Biochemist: Which surface of adenosylmethionine decarboxylase, from the TACK group, does this nanobody cover?

The target sequence is: MERAFEYHVIGELFGVSRNLLEDISFVESALIESVMNSGLTLFDIITMRKPNGGVLSIAIIGESHAAVHTWPESGSITVSISSCKDAVSTWRVFWELKRIFGARDHKAIELRSGILLLERAREDLLEAII

The starting binder, numbered sequentially along its chain, is: EVQLLESGGGEVQPGGSLRLSCAASGFKPKSNFASWYRQAPGKQREWVSIILDKGRILYAESVKGRFTISRDNAKNTLYLQMSSLRAEDTAVYYCARSPVGRSADLRRQRFYWGQGTLVTVKP

Folding the sequences together gives this model.
Amino acid sequence: MERAFEYHVIGELFGVSRNLLEDISFVESALIESVMNSGLTLFDIITMRKPNGGVLSIAIIGESHAAVHTWPESGSITVSISSCKDAVSTWRVFWELKRIFGARDHKAIELRSGILLLERAREDLLEAII
Amino acid sequence: EVQLLESGGGEVQPGGSLRLSCAASGFKPKSNFASWYRQAPGKQREWVSIILDKGRILYAESVKGRFTISRDNAKNTLYLQMSSLRAEDTAVYYCARSPVGRSADLRRQRFYWGQGTLVTVKP
Repeated sequence: MERAFEYHVIGELFGVSRNLLEDISFVESALIESVMNSGLTLFDIITMRKPNGGVLSIAIIGESHAAVHTWPESGSITVSISSCKDAVSTWRVFWELKRIFGARDHKAIELRSGILLLERAREDLLEAII
Repeated sequence: EVQLLESGGGEVQPGGSLRLSCAASGFKPKSNFASWYRQAPGKQREWVSIILDKGRILYAESVKGRFTISRDNAKNTLYLQMSSLRAEDTAVYYCARSPVGRSADLRRQRFYWGQGTLVTVKP
């Protein structure tokens, strides 16, 4: 794919067990599996524990990135996924994360950005600016 | 011209072992990226294991402790040693490799896939 156009899924997963959200190895493994099962290319991953017991994991992928930030105190995960491949693969990462974490509920949106968006829809761009 | 050829599949009893091989030709990789995937009948292809560029090895939870990925750079061959096999491990197994390391130009990033080798774990 040669386009600069990117698909984003930004969302939250709810109702996740606290012990999973505090487990640095589990969180990293979940993000890796979600990315790899979605047909995206994983280059590297950086995972760190925060002082409050939460975990931040960021995957560098060939099509952009995927990140999760866990909030053990609220049983939730903030998810940010960006890819230039297609919307299906981008959403697949989100659904894989939901499945692997066993989340009971979610809220998520899809956004588009990049050169093609700006070139194709100047008027639409004004309406899509967030 | 890049070619990947998987071999070593076959039928095995539960609890048995197999060693899959993936011989690569037509490139000298600048990175360590190498991975195994599998696809069971009627299911989507799923990731099994990967060697990241700097050599870090990762496994899907479903195979951790039972499967071992390795490579022999002299033979340009990737391996998957499978043990304690179960019925749910029945699938066509694929290797995937990238001859190009990290690159800012996504159009140059290519993963090559083999044709697959069938592993059947009998009931």

Structural biologist: It covers a target helix bearing I32 and M36 and the stretch around L42 and F43, a hydrophobic patch bordered by acidic E28 and D44. All structures and binding outcomes here are computed predictions, not measurements.

Biochemist: The first trial changes binder L to I at position 52 and L to K at position 58. These CDR2 leucines touch target L42 and I32, respectively. Is it worth pursuing?

Structural biologist: No, it is predicted to bind worse, so the start remains the running best. No reliable pose emerges. A charge beside target I32 may be costly, but either mutation could be responsible.

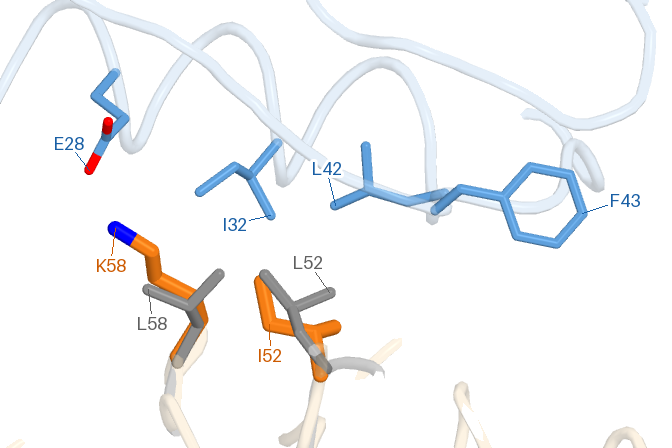
L to I at position 52 and L to K at position 58 on the earlier pose, with old side chains gray, new ones orange, and target residues, including I32 and L42, blue. Dashes in these pictures mark polar contacts in a single prediction; only those that persist from model to model count as bonds in the text.

Biochemist: Do S to F at position 35 and L to W at position 52 reduce the hold? The CDR1 serine has no stable contact; the leucine meets target L42.

Structural biologist: Yes, the predicted hold is reduced. The binder cannot be placed confidently, so crowding by the larger rings is only a guess.

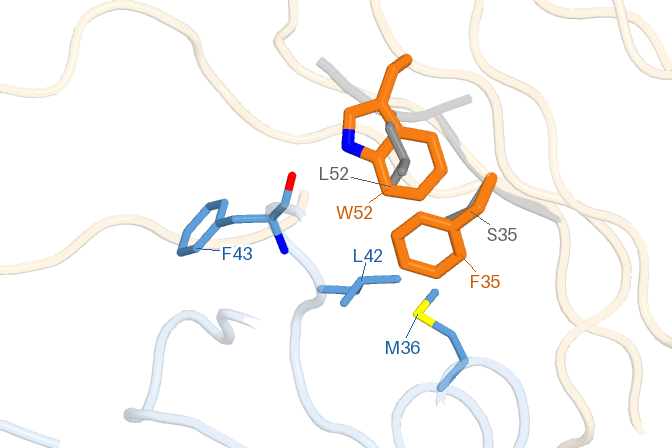
S to F at position 35 and L to W at position 52, overlaid on the earlier pose near target M36 and L42.

Biochemist: R to D at position 102 replaces a CDR3 arginine salt-bridged to target D44. Is binding up, down, or flat?

Structural biologist: Up, in the prediction, making this the running best. The aspartate has no lasting contact, but the pose shifts: binder F33, V100 and R107 gain packing on target T41, F43 and C84, respectively. That seating may outweigh the lost bridge.

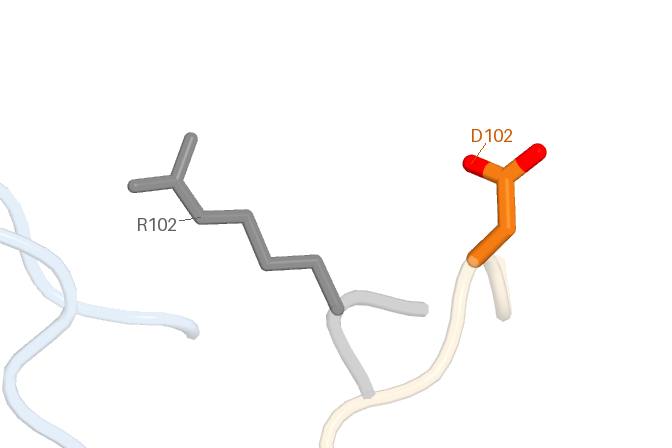
R to D at position 102, with the old binder laid onto the new pose.

Biochemist: What's the likely effect of V to I at position 100, which rests against target F43?

Structural biologist: Likely no real change in predicted binding, so valine stays. Isoleucine loses that contact, and binder R107 leaves target C84. The contacts don't explain why this costs so little.

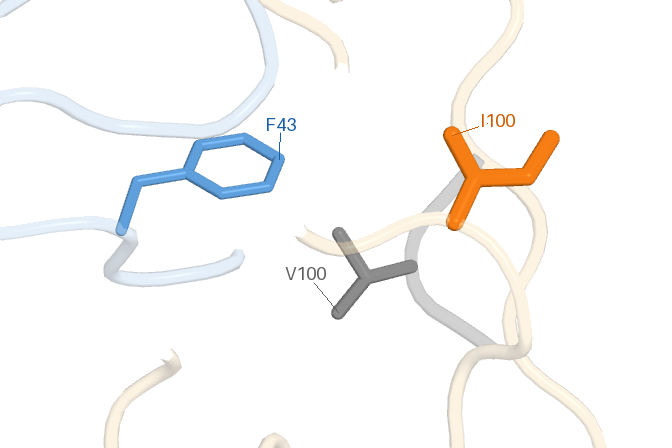
V to I at position 100, beside target F43.

Biochemist: Better or worse after F to L at position 33 and F to Y at position 111? The first, in CDR1, touches target T41, L42 and F43; the second, in CDR3, touches target G39.

Structural biologist: Better, as modelled, and both carry forward. The leucine keeps only target F43, while the tyrosine lies against target T41. A smaller side chain may fit more easily at position 33, though this trial cannot divide the credit.

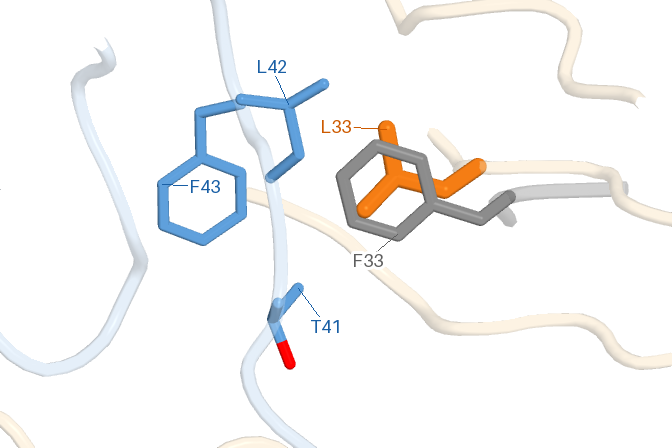
F to L at position 33, with target T41, L42 and F43.

Biochemist: Take L to M at position 52, I to T at position 57 and R to A at position 108. Only the leucine has a steady partner, target L42. Gain, loss, or wash?

Structural biologist: A predicted loss. Methionine meets target F43 and D44 instead, the other two stay unengaged, and binder E61 loses its backbone hydrogen bond to target E33. The altered packing may contribute.

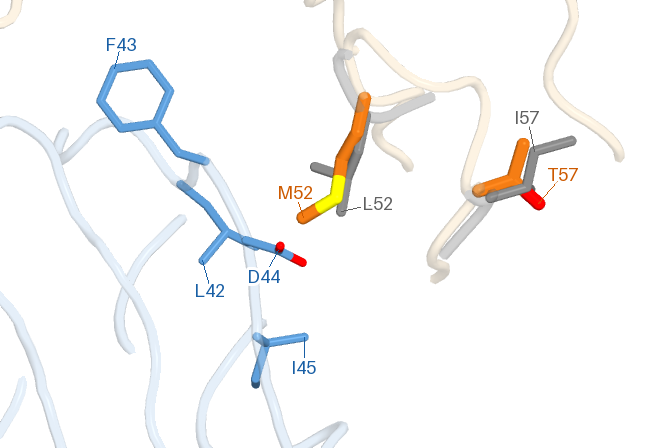
L to M at position 52 and I to T at position 57, near target L42, F43 and D44.

Biochemist: Is the reversion L to F at position 33 worth pursuing? The leucine touches target F43.

Structural biologist: No, computed binding is worse, although the ring adds target L42 and binder L106 reaches target G62. This isolates a preference for leucine over phenylalanine, perhaps because space is tight.

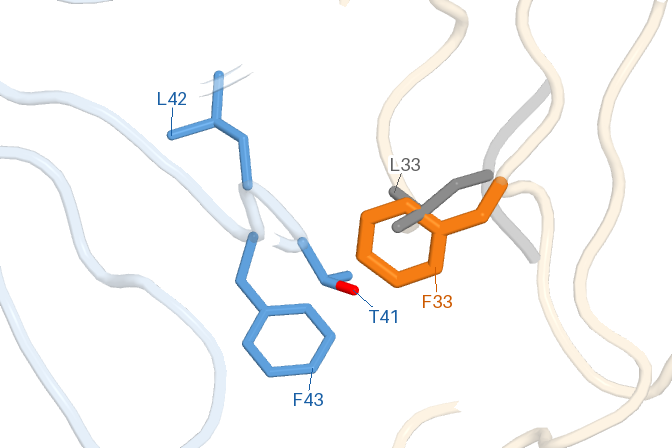
L to F at position 33, with target T41, L42 and F43.

Biochemist: Does R to Y at position 56 loosen the hold? This CDR2 arginine forms a salt bridge with target E28 and a hydrogen bond to the target's I45 backbone.

Structural biologist: Yes, the predicted hold is far weaker, with no dependable pose. Tyrosine presumably cannot replace a flexible, positive hydrogen-bond donor at this acidic border.

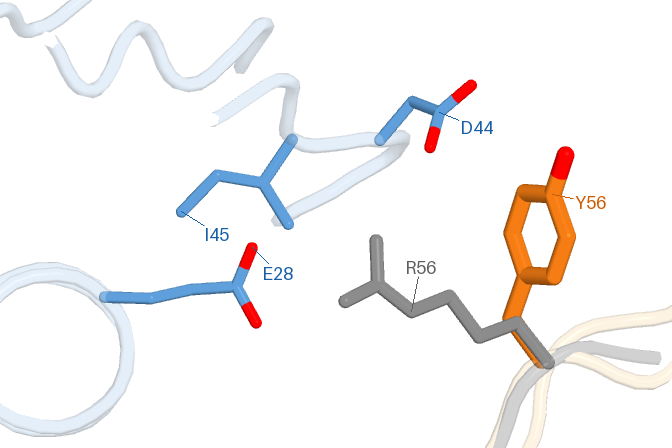
R to Y at position 56, placed on the earlier pose near target E28, D44 and I45.

Biochemist: Up, down, or flat after L to M at position 52 alone, where leucine contacts target L42?

Structural biologist: Predicted binding goes down. Methionine touches target L42 and D44, and binder L106 gains target G62. Leucine's shape may fit better, but the contacts alone don't explain the loss.

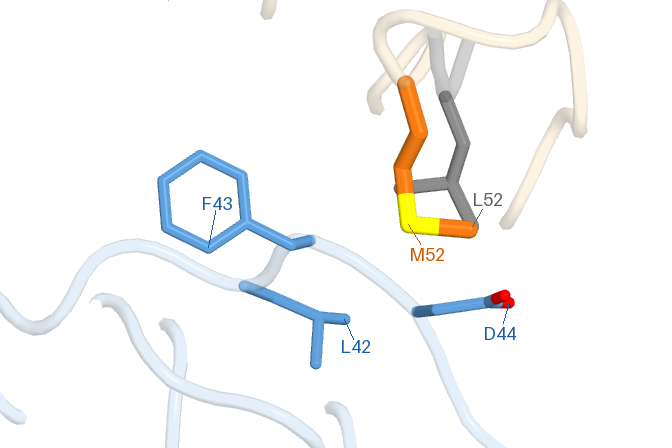
L to M at position 52, beside target L42, F43 and D44.

Biochemist: What should we expect from R to W at position 56 and L to I at position 58? The arginine engages target E28 and I45, and the leucine target I32.

Structural biologist: A large predicted loss. In a different pose, tryptophan lies against target S25 and E28, and isoleucine against target S29 and I32. That packing seems a poor substitute for arginine's polar bonds.

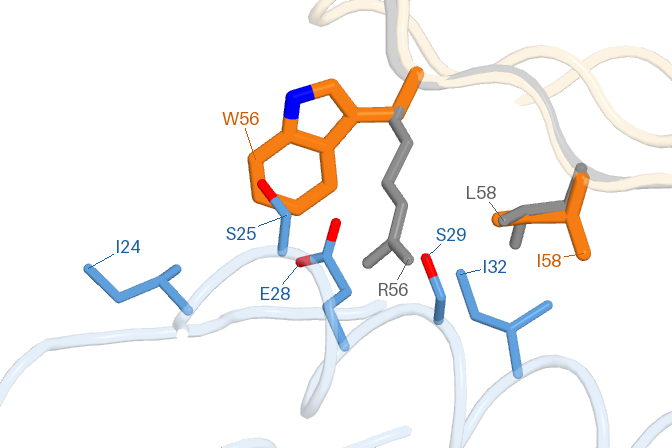
R to W at position 56 and L to I at position 58 near target S25, E28 and I32, with the old binder on the new pose.

Biochemist: Better or worse after L to V at position 58 and Q to T at position 109? The leucine meets target I32; the CDR3 glutamine spans target T41 and F43.

Structural biologist: Far worse, by prediction. Valine touches target S29 and I32, and threonine only target F43. The pose shifts, breaking hydrogen bonds from binder R56 and E61 to target I45 and E33. The shorter side chains may seat the binder poorly.

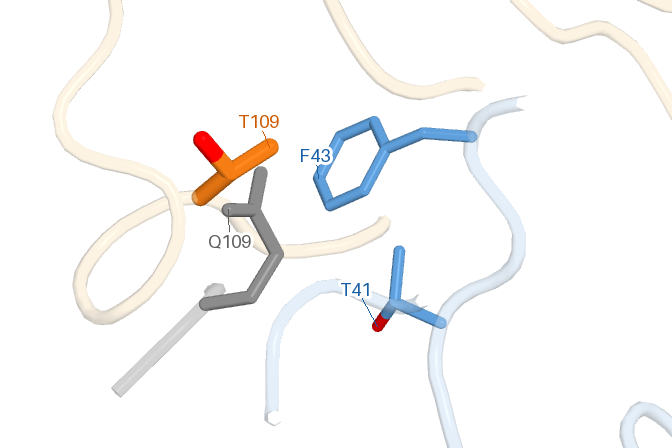
Q to T at position 109, with target T41 and F43.

Biochemist: Now L to M at position 58, V to N at position 100 and Q to V at position 109. The originals touch target I32, F43, and T41 plus F43, respectively. Gain, loss, or wash?

Structural biologist: A large computed loss, with a shifted pose. Methionine adds target E28 and I45, the new valine keeps glutamine's partners, and binder D53 and Y111 gain contacts. However, asparagine leaves target F43, and binder E61 loses its bond to target E33, which may outweigh those gains.

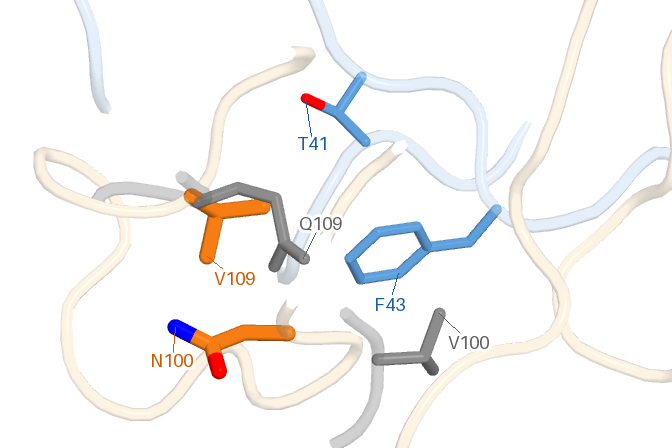
Q to V at position 109 and V to N at position 100, near target T41 and F43.

Biochemist: Is L to I at position 52 with R to F at position 56 worth pursuing? The leucine touches target L42; the arginine bonds to target E28 and I45.

Structural biologist: No, modelled binding is far worse. The binder sits differently, with isoleucine only grazing target I32, L42 and I45, and phenylalanine against target S29 and I32. Losing arginine is again a plausible cause.

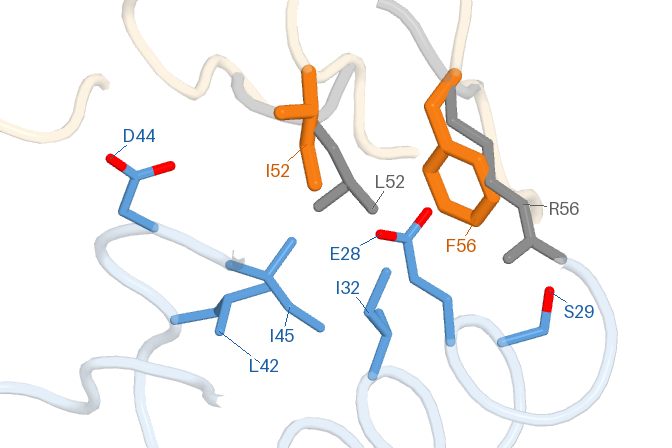
L to I at position 52 and R to F at position 56 near target S29, I32 and L42, with the old binder on the new pose.

Biochemist: Do R to K at position 56, V to W at position 100 and Q to Y at position 109 weaken the hold? The arginine engages target E28 and I45; the others share target F43, with glutamine also on T41.

Structural biologist: Yes, the expected hold weakens. Both rings contact target F43, and tyrosine also packs against target G62 and bonds to its backbone. Lysine keeps the bond to target I45 but lacks the salt bridge, possibly part of the cost.

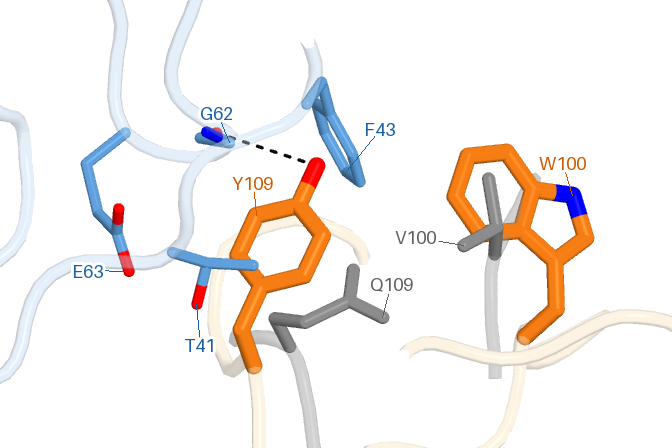
V to W at position 100 and Q to Y at position 109, near target F43 and G62.

Biochemist: Consider N to Y at position 32, L to Y at position 58 and L to Q at position 106. Only position 58 has a steady contact, target I32. Up, down, or flat?

Structural biologist: Up, as computed, and all three join the running best. Binder Y32 stays unengaged, Y58 covers target E28, I32 and I45, and binder Q106 reaches target F43, G62 and E63. Binder R56 switches its salt bridge from target E28 to D44. Broader packing probably helps, though no mutation is isolated.

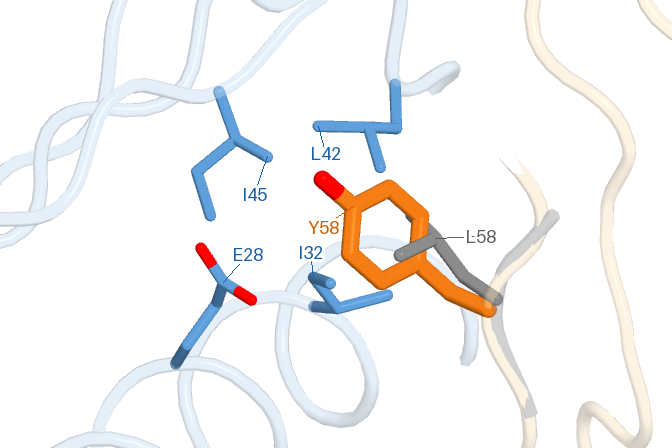
L to Y at position 58, with target E28, I32 and I45.

Biochemist: What's the likely effect of V to D at position 100 and G to F at position 101? Valine touches target F43; glycine has no stable partner.

Structural biologist: Likely a loss in the modelled binding. Phenylalanine takes over target F43, aspartate makes no steady contact, and binder L52 leaves target L42 and F43. Despite new hydrogen bonds elsewhere, a charge may suit this hydrophobic spot poorly.

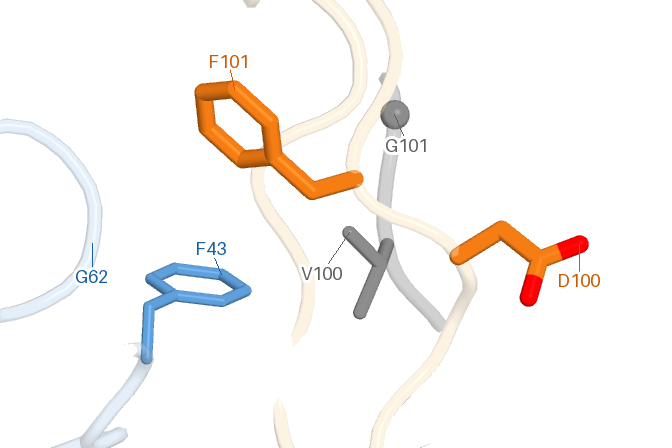
V to D at position 100 and G to F at position 101, near target F43 and G62.

Biochemist: Better or worse after L to N at position 33 and R to D at position 107? Leucine touches target F43; the CDR3 arginine lies against target F5, E63 and C84, salt-bridging that glutamate.

Structural biologist: Better, the prediction says, so both are kept. Aspartate has no steady partner, but asparagine hydrogen-bonds to the target backbone at L42 and F43. Satisfying that backbone may repay the lost contacts, although either mutation could contribute.

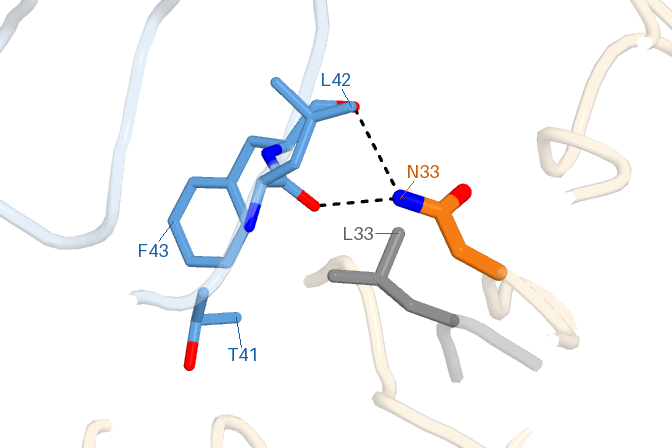
L to N at position 33, beside target T41, L42 and F43.

Biochemist: Gain, loss, or wash for S to I at position 98 and G to F at position 101? In CDR3, the serine just brushes target T41, and the glycine is unengaged.

Structural biologist: A predicted wash, so the running best stands. Isoleucine meets target M36 and phenylalanine target F43, but binder N33 loses its hydrogen bonds and binder Y37 leaves target M36. The gains and losses may cancel.

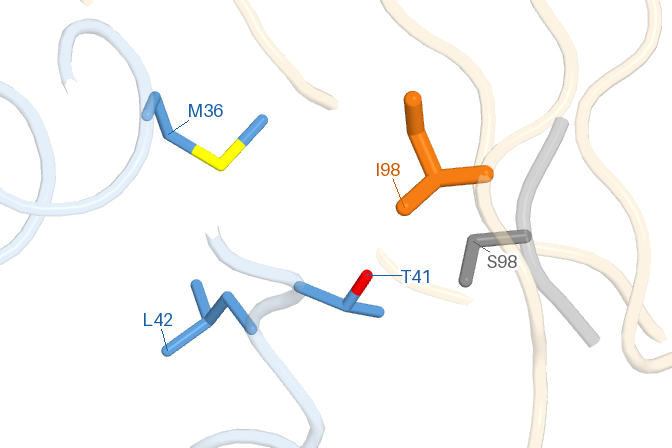
S to I at position 98, with target M36, T41 and L42.

Biochemist: Which design is best overall?

Structural biologist: The one carrying Y32, N33, Y58, D102, Q106, D107 and Y111. It is predicted to bind far better than the start, with a confidently modelled interface.

Its sequence is: EVQLLESGGGEVQPGGSLRLSCAASGFKPKSYNASWYRQAPGKQREWVSIILDKGRIYYAESVKGRFTISRDNAKNTLYLQMSSLRAEDTAVYYCARSPVGDSADQDRQRYYWGQGTLVTVKP

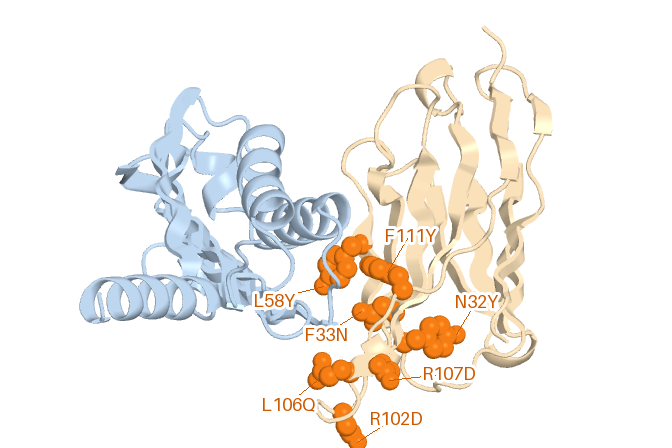
The final complex, with the target pale blue, the binder pale orange, and side chains that differ from the start as orange spheres.

Biochemist: What does this target want from a binder?

Structural biologist: The predictions favor hydrophobic cover for the target helix around I32 and M36, supplied by binder Y37, W47, I50 and Y58. Around target T41 to F43, they favor packing from binder V100, Q109 and Y111, plus a compact residue at position 33, with asparagine able to bond to backbone. At the acidic border, they favor binder R56, pairing with target E28 or D44 while bonding to the I45 backbone.

They disfavor aromatics at binder position 56, phenylalanine at 33 and methionine at 52. Other replacements for leucine at 52, and polar residues at 100, also fare poorly, though only seen in combinations. Extra contacts alone are no guide, especially when they displace hydrogen bonds to the target backbone.